# Editing a nanobody against a GNAT family acetyltransferase

The target was a GNAT family N-acetyltransferase from Bacillales.

Target sequence: MQRAGGNKSGRAVGYVIIAGLTNPHGSIELMRITISAKGKGYGRRVLRQVKRWAFEEQQAHRLWLDVKEENERALNLYLSEGFVIEGKLRECLKTGERYESLLVLSMLSSEYRD

Starting nanobody, numbered sequentially along the chain: QVQLQESGGGLVQAGGSLRLSCAASGNISNIYAYGWYRQAPGKERELVASITSDGSKLYADSVKGRFTISRDNAKNTVYLQMNSLKPEDTAVYYCAAIEVIGGSPYPSGREFKDYWGQGTQVTVSS

Predicted structure:
């Protein structure tokens, strides 16, 4: 698990939560990436660090995550960084009176490029 | 609902050691992870080390081999043992905790709340 620290004013810039370090199938889960200073490329930088850590340091077979279907910014970031859509979890989250779907994305070690 | 209080900071000569403590109180049963962060003047706050409820640990590259995170569940206290200290380690050190709110089996369906201590100053003189 990893968390990103704050900015010059002491506020947190964002955080990353990772799970599955003891997963016997070599699957590491990126549970959350949250960036408070949007538009500064911090999310892409952190995602690249997570990929390097997962595949080079932890020697994972698979790094995976999910994302709300309507979260185009995060989806585009993950796709541009080489993640592949595996499927859609249909209407699996209730948010107020609405149901939302999640997309599941992953990257395999054979697809990772430094 | 969760209070974190750091202690153990101070002035130490380069090459020396300090142990920081973070006492957690309140409703701590759903804490997923604790972490130590530091912030030097003019720099961004950065992760130093973290420990999950299942005992998995993570360290920043700059402190690997010198710092050790641990916890004492009986005392609800998280420690950072800092050895071979360098002037570059001078910073305010903050304890943080992440609480999981909600029980969704899907990561995007879970909410997380972070808590921070007040910070403790560590100064390493050359």
């Amino acid at each position: 698990m990893q968390r990103a620290g704050g900015n010059k004013s002491g506020r947190a810039v964002g955080y990353v939560i990772i799970a599955g370090l003891t997963n016997p199938h070599g699957s590491i889960e990126l549970m959350r990436i949250t960036i408070s200073a949007k538009g500064k490329g911090y999310g892409r930088r952190v995602l690249r660090q997570v990929k390097r850590w997962a595949f080079e340091e932890q020697q994972a077979h698979r790094l995976w995550l999910d994302v709300k279907e309507e979260n185009e910014r995060a989806l585009n970031l993950y796709l541009s960084e080489g993640f592949v859509i595996e499927g859609k979890l249909r209407e699996c989250l209730k948010t107020g009176e609405r149901y939302e779907s999640l997309l599941v994305l992953s990257m395999l070690s054979s697809e990772y490029r430094d | 609902q969760v209070q974190l209080q750091e202690s153990g900071g101070g002035l130490v000569q380069a090459g020396g050691s300090l142990r920081l403590s973070c006492a957690a109180s309140g409703n701590i049963s759903n804490i997923y992870a604790y972490g130590w962060y530091r912030q030097a003047p003019g720099k961004e706050r950065e992760l130093v080390a973290s420990i999950t409820s299942d005992g998995s640990k993570l360290y920043a590259d700059s402190v690997k081999g010198r710092f050790t995170i641990s916890r004492d569940n009986a005392k609800n206290t998280v420690y950072l043992q800092m050895n071979s200290l360098k002037p570059e380690d001078t910073a305010v050190y903050y304890c943080a905790a992440i609480e999981v709110i909600g029980g969704s089996p899907y990561p995007s369906g879970r909410e997380f709340k972070d808590y921070w201590g007040q910070g403790t100053q560590v100064t390493v003189s050359s």

All structures and binding changes described here were predicted by a computational model, not observed in experiments.

## The CDR loops at the target's strands

The first variant combined S50G and S56D in CDR2 with R110D in CDR3, and it was expected to hurt binding. In the parent, Arg110 formed a salt bridge with target Glu29 and a backbone hydrogen bond to target Arg32. Ser50 hydrogen-bonded to the backbone of target Met1, while Ser56 only grazed target Thr22. The variant could not be placed reliably. An aspartate facing a glutamate was a plausible cause, although the edits were not separated.

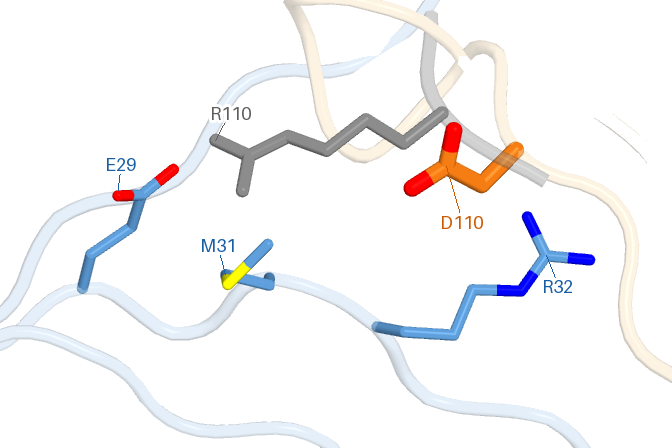
R110D near target Glu29, Met31 and Arg32, with the old side chain gray, the new one orange and target residues blue. These views use one predicted model apiece and draw its polar contacts as dashes; the text follows the consensus of the predictions, so the two can differ.

A33N in CDR1, with P107N and F112W in CDR3, was also expected to hurt. Ala33 had rested on target Met1, Pro107 against target Glu29, Met31, Trp64 and Asp66, and Phe112 against target Ile17, Met31 and Arg32. No dependable complex emerged. Polar asparagines may have suited these packing positions poorly, or tryptophan may have been too large.

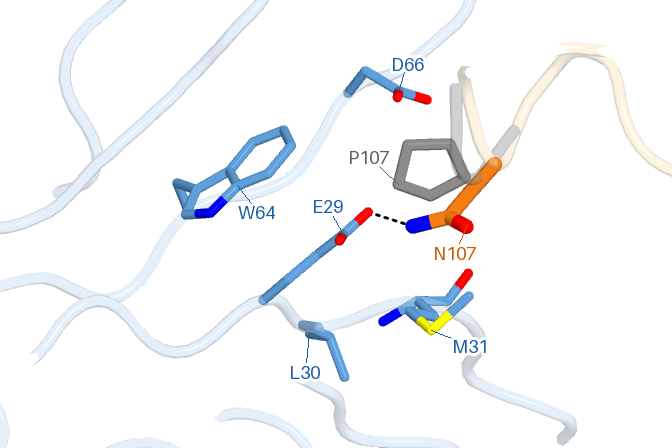
P107N beside target Glu29, Met31, Trp64 and Asp66.

On its own, I98E in CDR3 was predicted to hurt. Ile98 had made only light contact with target Arg3 and Ile17, yet glutamate left the binding arrangement uncertain. The nearby arginine apparently did not compensate for putting a charge in place of a hydrophobic side chain.

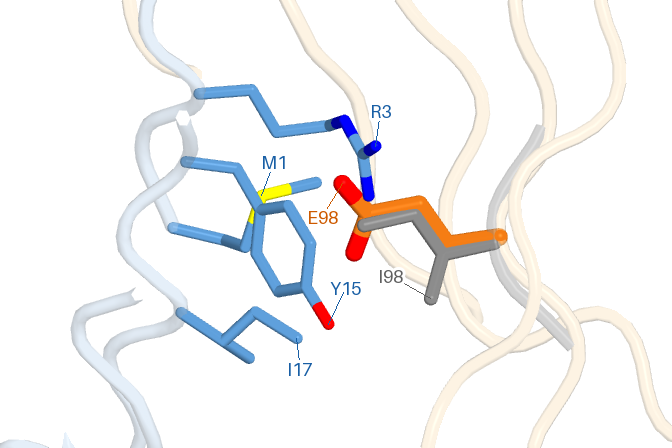
I98E, laid onto the parent's pose, near target Met1, Arg3, Tyr15 and Ile17.

The CDR1 edit Y34S was expected to make little difference. Tyr34 had brushed target Met1, whereas serine made no lasting contact. Binder Tyr37 traded packing against target Arg3 for a hydrogen bond to target Gln2, and binder Ile98 replaced Leu47 against that glutamine. The ring seemed dispensable, but the edit was not kept.

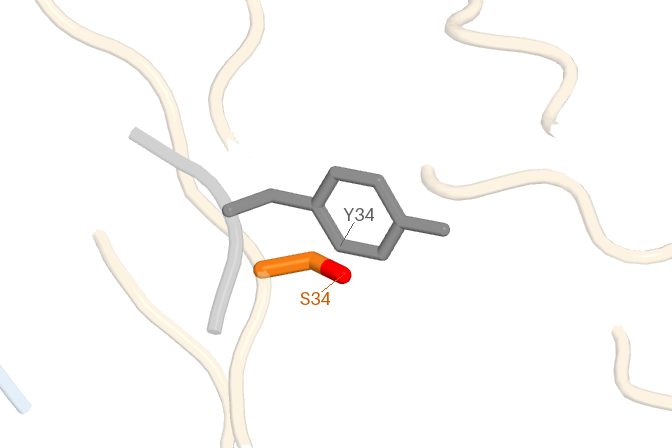
Y34S, with no target residue close enough to be drawn.

Binding was expected to suffer with I98A. Shortening the isoleucine that had reached toward target Arg3 and Ile17 left no trustworthy pose. Since alanine and glutamate both hurt, hydrophobic bulk probably mattered here, perhaps to support CDR3. The faint target contacts alone did not explain the losses.

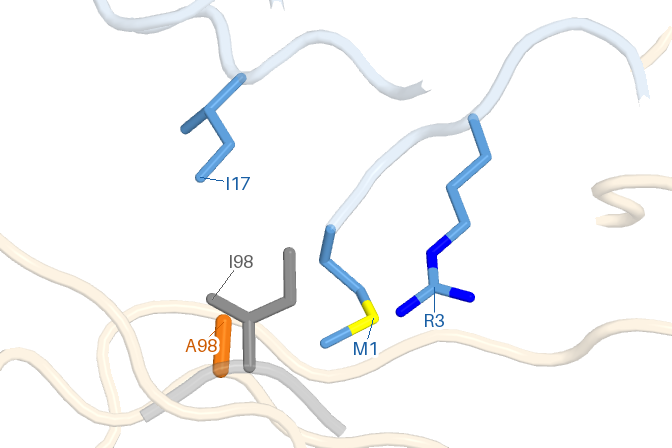
I98A near target Met1, Arg3 and Ile17.

## The middle of CDR3 and its surroundings

Together, Y32A in CDR1 and S108N and G109T in CDR3 were expected to hurt. Tyr32 had lain against target Met1 and Ile17 and hydrogen-bonded to the backbone of target Ile18. Ser108 had bonded to both the side chain and backbone of target Asp66, and Gly109 had skimmed target Leu93. The variant had no reliable placement, possibly because it lost the aromatic ring or disturbed the serine's closely fitted bonds.

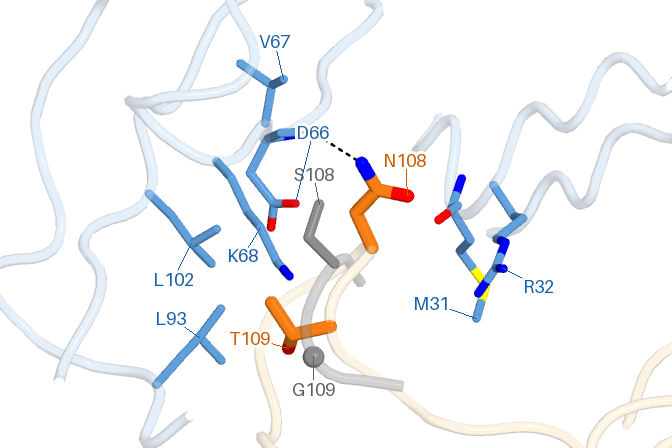
S108N and G109T among target Arg32, Asp66, Leu93 and Leu102.

A variant carrying Y32V, S56L and G109W was likewise predicted to hurt. It removed the tyrosine's hydrogen bond to target Ile18 and added bulk where small residues had just reached target Thr22 and Leu93. Without a credible pose, none of these edits could be singled out.

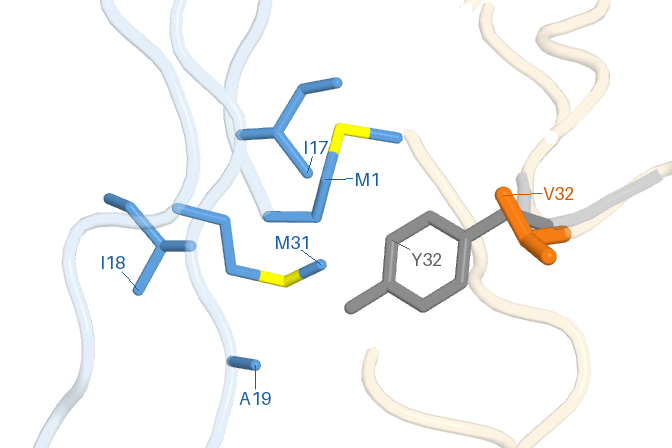
Y32V, laid onto the parent's pose, near target Met1, Ile17, Ile18 and Ala19.

The combination of A33V, G109Q and the CDR3 edit D114E was expected to be neutral. Val33 touched target Arg3 where alanine had touched Met1, and Gln109 settled against target Leu93. Asp114's salt bridge with target Arg3 gave way to a hydrogen bond and packing between Glu114 and target Tyr15. Gains and losses may have cancelled, and the starting nanobody remained the parent.

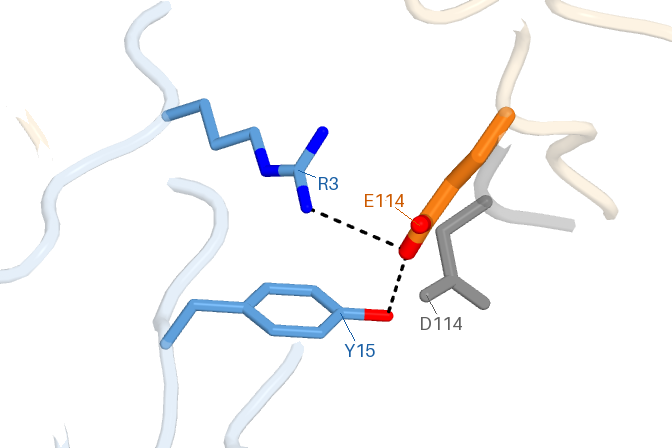
D114E with target Arg3 and Tyr15.

Taken alone, G109Q was expected to help. Glutamine lay against target Leu93, which glycine had scarcely reached, and binder Tyr106 gained contact with the same leucine. Binder Ser108 packed against target Asp66 but lost its bond to that residue's backbone and its contact with target Leu102, while Phe112 left target Arg32. Glutamine's methylene groups probably covered the leucine while its amide could stay hydrated. This variant became the parent.

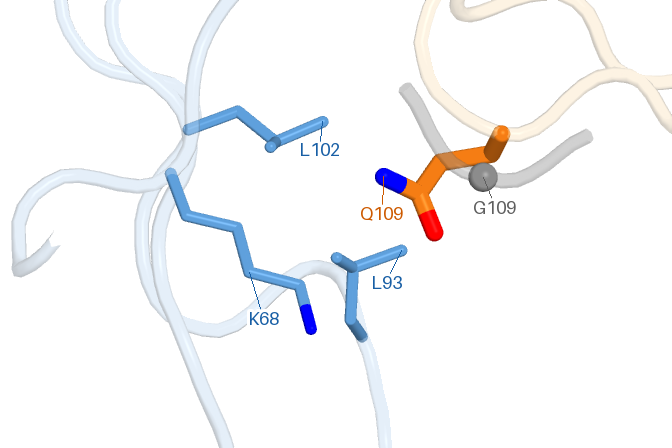
G109Q beside target Lys68, Leu93 and Leu102.

P105I, also in CDR3, left predicted binding about the same. Neither proline nor isoleucine held a steady contact with the target. Contacts appeared elsewhere, including a salt bridge from binder Glu44 to target Arg45, but they brought no net benefit and the edit was dropped.

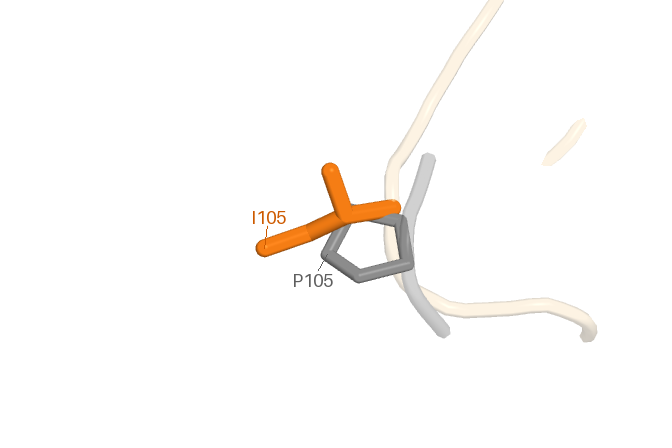
P105I, with no target residue near enough to be shown.

## CDR2 and the flank of CDR3

No appreciable change was expected from S56A in CDR2. Serine had no steady partner in this parent, while alanine met target Leu21 in a shifted pose that also brought binder Ile98 and Asp114 against target Tyr15. Added contacts did not amount to an improvement, so the parent stayed.

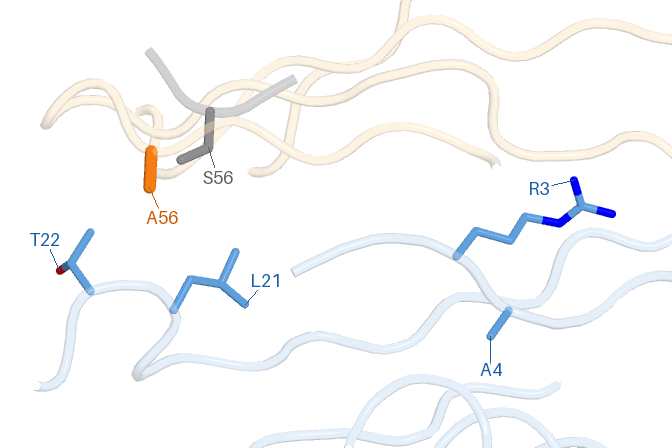
S56A with target Arg3, Ala4, Leu21 and Thr22.

The CDR3 edit F112Y was expected to hurt. Phenylalanine had sat against target Ile17 and Met31, and adding a hydroxyl left the complex poorly defined. That nonpolar surface may have offered neither room nor a hydrogen-bond partner for the longer, more polar side chain.

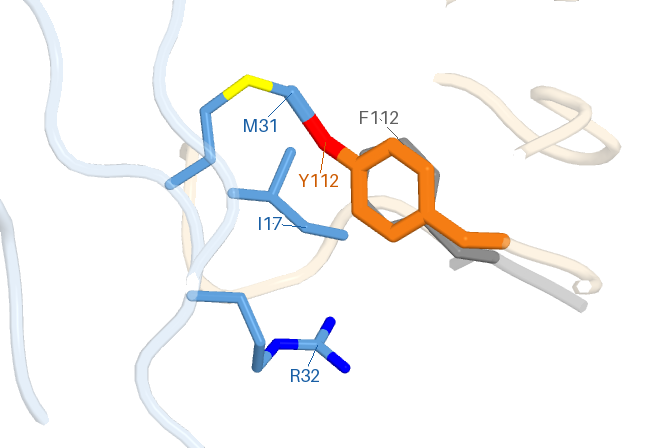
F112Y near target Ile17, Met31 and Arg32.

At the same position, F112V was expected to help. Valine kept the contact with target Ile17 and exchanged target Met31 for Arg32. Binder Ile98 also closed onto Ile17, and the backbone of Pro107 gained a hydrogen bond to target Arg32, although binder Tyr32 lost contact with Met31. A compact hydrophobic residue may have let the loop settle closer. F112V was carried forward alongside G109Q.

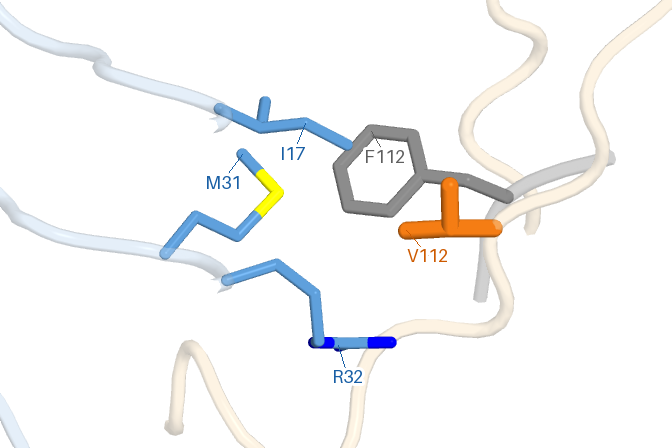
F112V near target Ile17, Met31 and Arg32.

Introduced into this new parent, S56L was predicted to hurt. Serine had grazed target Leu21 and Thr22, whereas leucine reached target Ile18 and Trp53 as the nanobody shifted. Other contacts formed, but the recently gained Ile98 packing and Pro107 hydrogen bond on the binder disappeared. Accommodating leucine in this background may have cost CDR3 more than CDR2 gained.

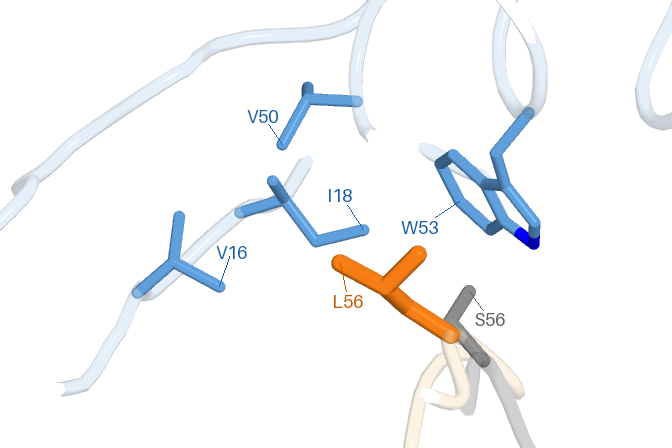
S56L near target Val16, Ile18, Val50 and Trp53, with the parent laid onto the new pose.

S108K, R110N and D114Y, all in CDR3, were together expected to hurt badly. Ser108 had hydrogen-bonded to target Asp66, Arg110 had paired with target Glu29 and leaned on Met31, and Asp114 had lightly touched target Tyr15. No convincing pose remained. Losing the fitted partners of the acidic residues was a likely cause, even though lysine offered a charge complementary to aspartate.

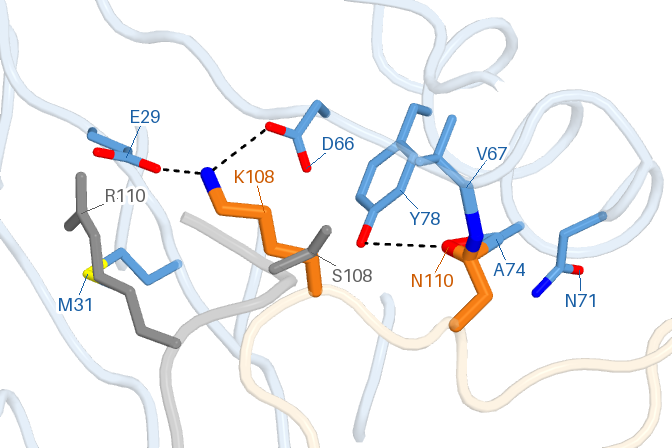
S108K and R110N with target Glu29, Met31, Asp66 and Val67.

## The target's Trp53 helix and neighbouring strands

The variant joining A33V to the CDR2 edits D54G and S56L was expected to help greatly. The pose shifted, and Leu56 lay against target Val50 and Trp53, a hydrophobic helix surface well suited to leucine. Val33 met target Ile17 in place of Met1. Gly54 skimmed target Leu21, Trp53 and Gln58, where aspartate had brushed Thr22. Framework Leu47 gained target Val13 and Gly14, and binder Tyr32 swapped its hydrogen bond to target Ile18 for packing.

Because S56L alone had hurt, the gain depended on one or both of its companions. Glycine may have provided the room or flexibility to seat the leucine, but no variant isolated that effect. All three edits entered the parent.

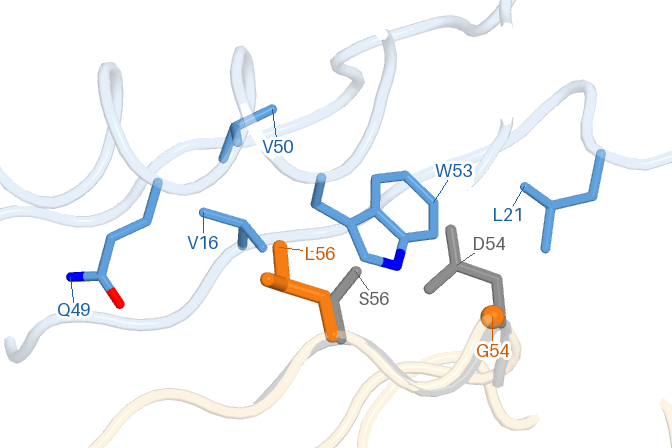
S56L and D54G near target Leu21, Gln49, Val50 and Trp53, with the previous parent laid onto the new pose.

G54R and K57Q in CDR2, with V100W in CDR3, were expected to hurt severely. Arg54 pressed against target Leu21 and Trp53, which glycine had only skimmed. Gln57 stayed marginally in touch with target Gln49, and Trp100 kept valine's contact with target Met31. The nanobody moved, separating its Leu47 from target Val13 and its Leu58 from target Tyr15. The larger side chains may have wedged it out of position.

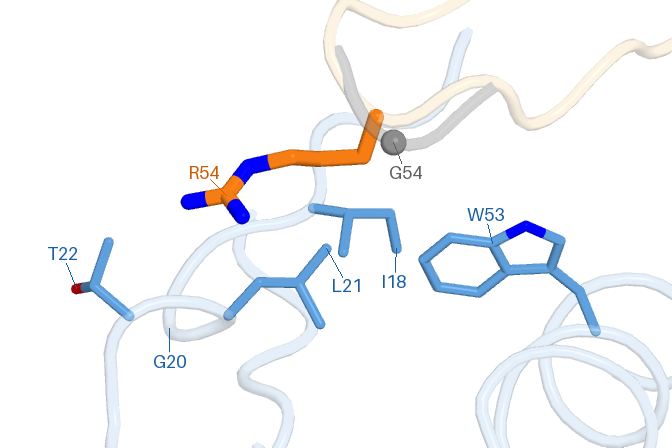
G54R beside target Ile18, Leu21, Thr22 and Trp53.

The CDR2 edit S53H was expected neither to help nor to hurt. Histidine rested on target Leu21, which serine had hardly reached, but binder Asp114 and Trp116 lost their packing against target Arg3 and Ala4, respectively. The exchange appeared even, and the edit was not retained.

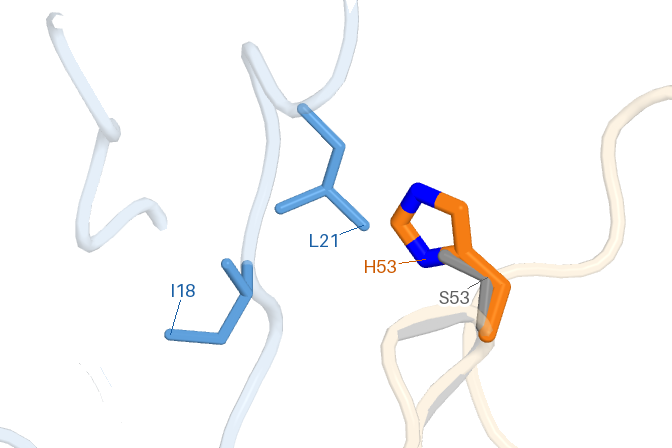
S53H with target Ile18 and Leu21.

A large loss of binding was expected from the CDR3 edits I98W, Y106V and V112L. Tyr106 had spanned target Leu89, Cys92, Leu93 and Leu102, whereas valine reached only target Asp66 and Leu102. Trp98 kept isoleucine's contact with target Tyr15, and Leu112 met target Ile17 and Arg32 where this parent's valine had touched Met1. Uncovering the leucine-rich patch was a plausible cause, though added bulk at the other positions could have contributed.

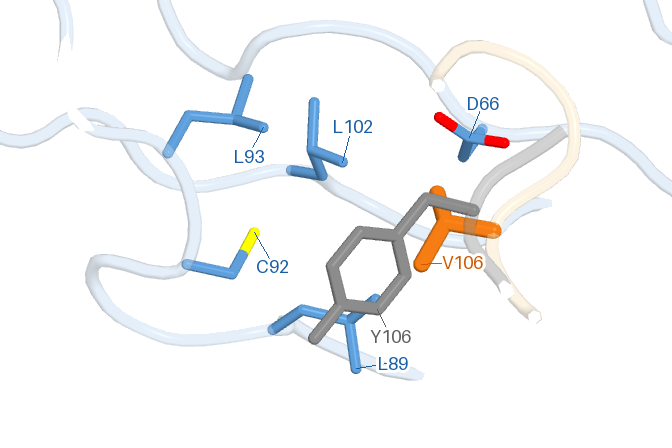
Y106V with target Asp66, Leu89, Cys92, Leu93 and Leu102.

## The whole interface

The best design carried A33V, D54G, S56L, G109Q and F112V. Its interface was modelled with confidence, and it was expected to bind far better than the starting nanobody.

Final sequence: QVQLQESGGGLVQAGGSLRLSCAASGNISNIYVYGWYRQAPGKERELVASITSGGLKLYADSVKGRFTISRDNAKNTVYLQMNSLKPEDTAVYYCAAIEVIGGSPYPSQREVKDYWGQGTQVTVSS

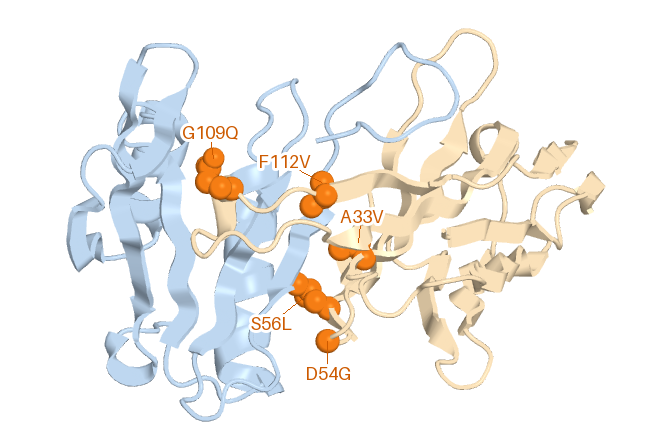
The final complex, with the target pale blue, the binder pale orange and the side chains that differ from the start as orange spheres.

In the binder's CDR3, the predictions favored a broad aromatic at position 106 over the target's leucine-rich patch, with glutamine at 109 against target Leu93. They also favored keeping Pro107 against target Met31 and Trp64, a small hydrogen-bonding serine at 108 for target Asp66, and arginine at 110 for target Glu29. Tyr106, Pro107, Ser108 and Arg110 were changed only in combinations, so their individual importance was inferred. Single edits supported isoleucine at 98 and a compact valine at 112.

In CDR1 and CDR2, the favored arrangement put Tyr32 and Val33 against target Ile17 and Leu56 against target Val50 and Trp53. That leucine was favored only together with Val33 and Gly54. Binder Leu47 and Leu58 extended the nonpolar contact around target Tyr15, and binder Asp61 formed a salt bridge with target Arg45.

The predictions argued against alanine or glutamate at binder position 98, tyrosine at 112, and leucine at 56 on its own. They also disfavored combinations that shrank Tyr32 or Tyr106, added bulk at 54 and 100, or replaced the binder's partners for target Glu29 and Asp66.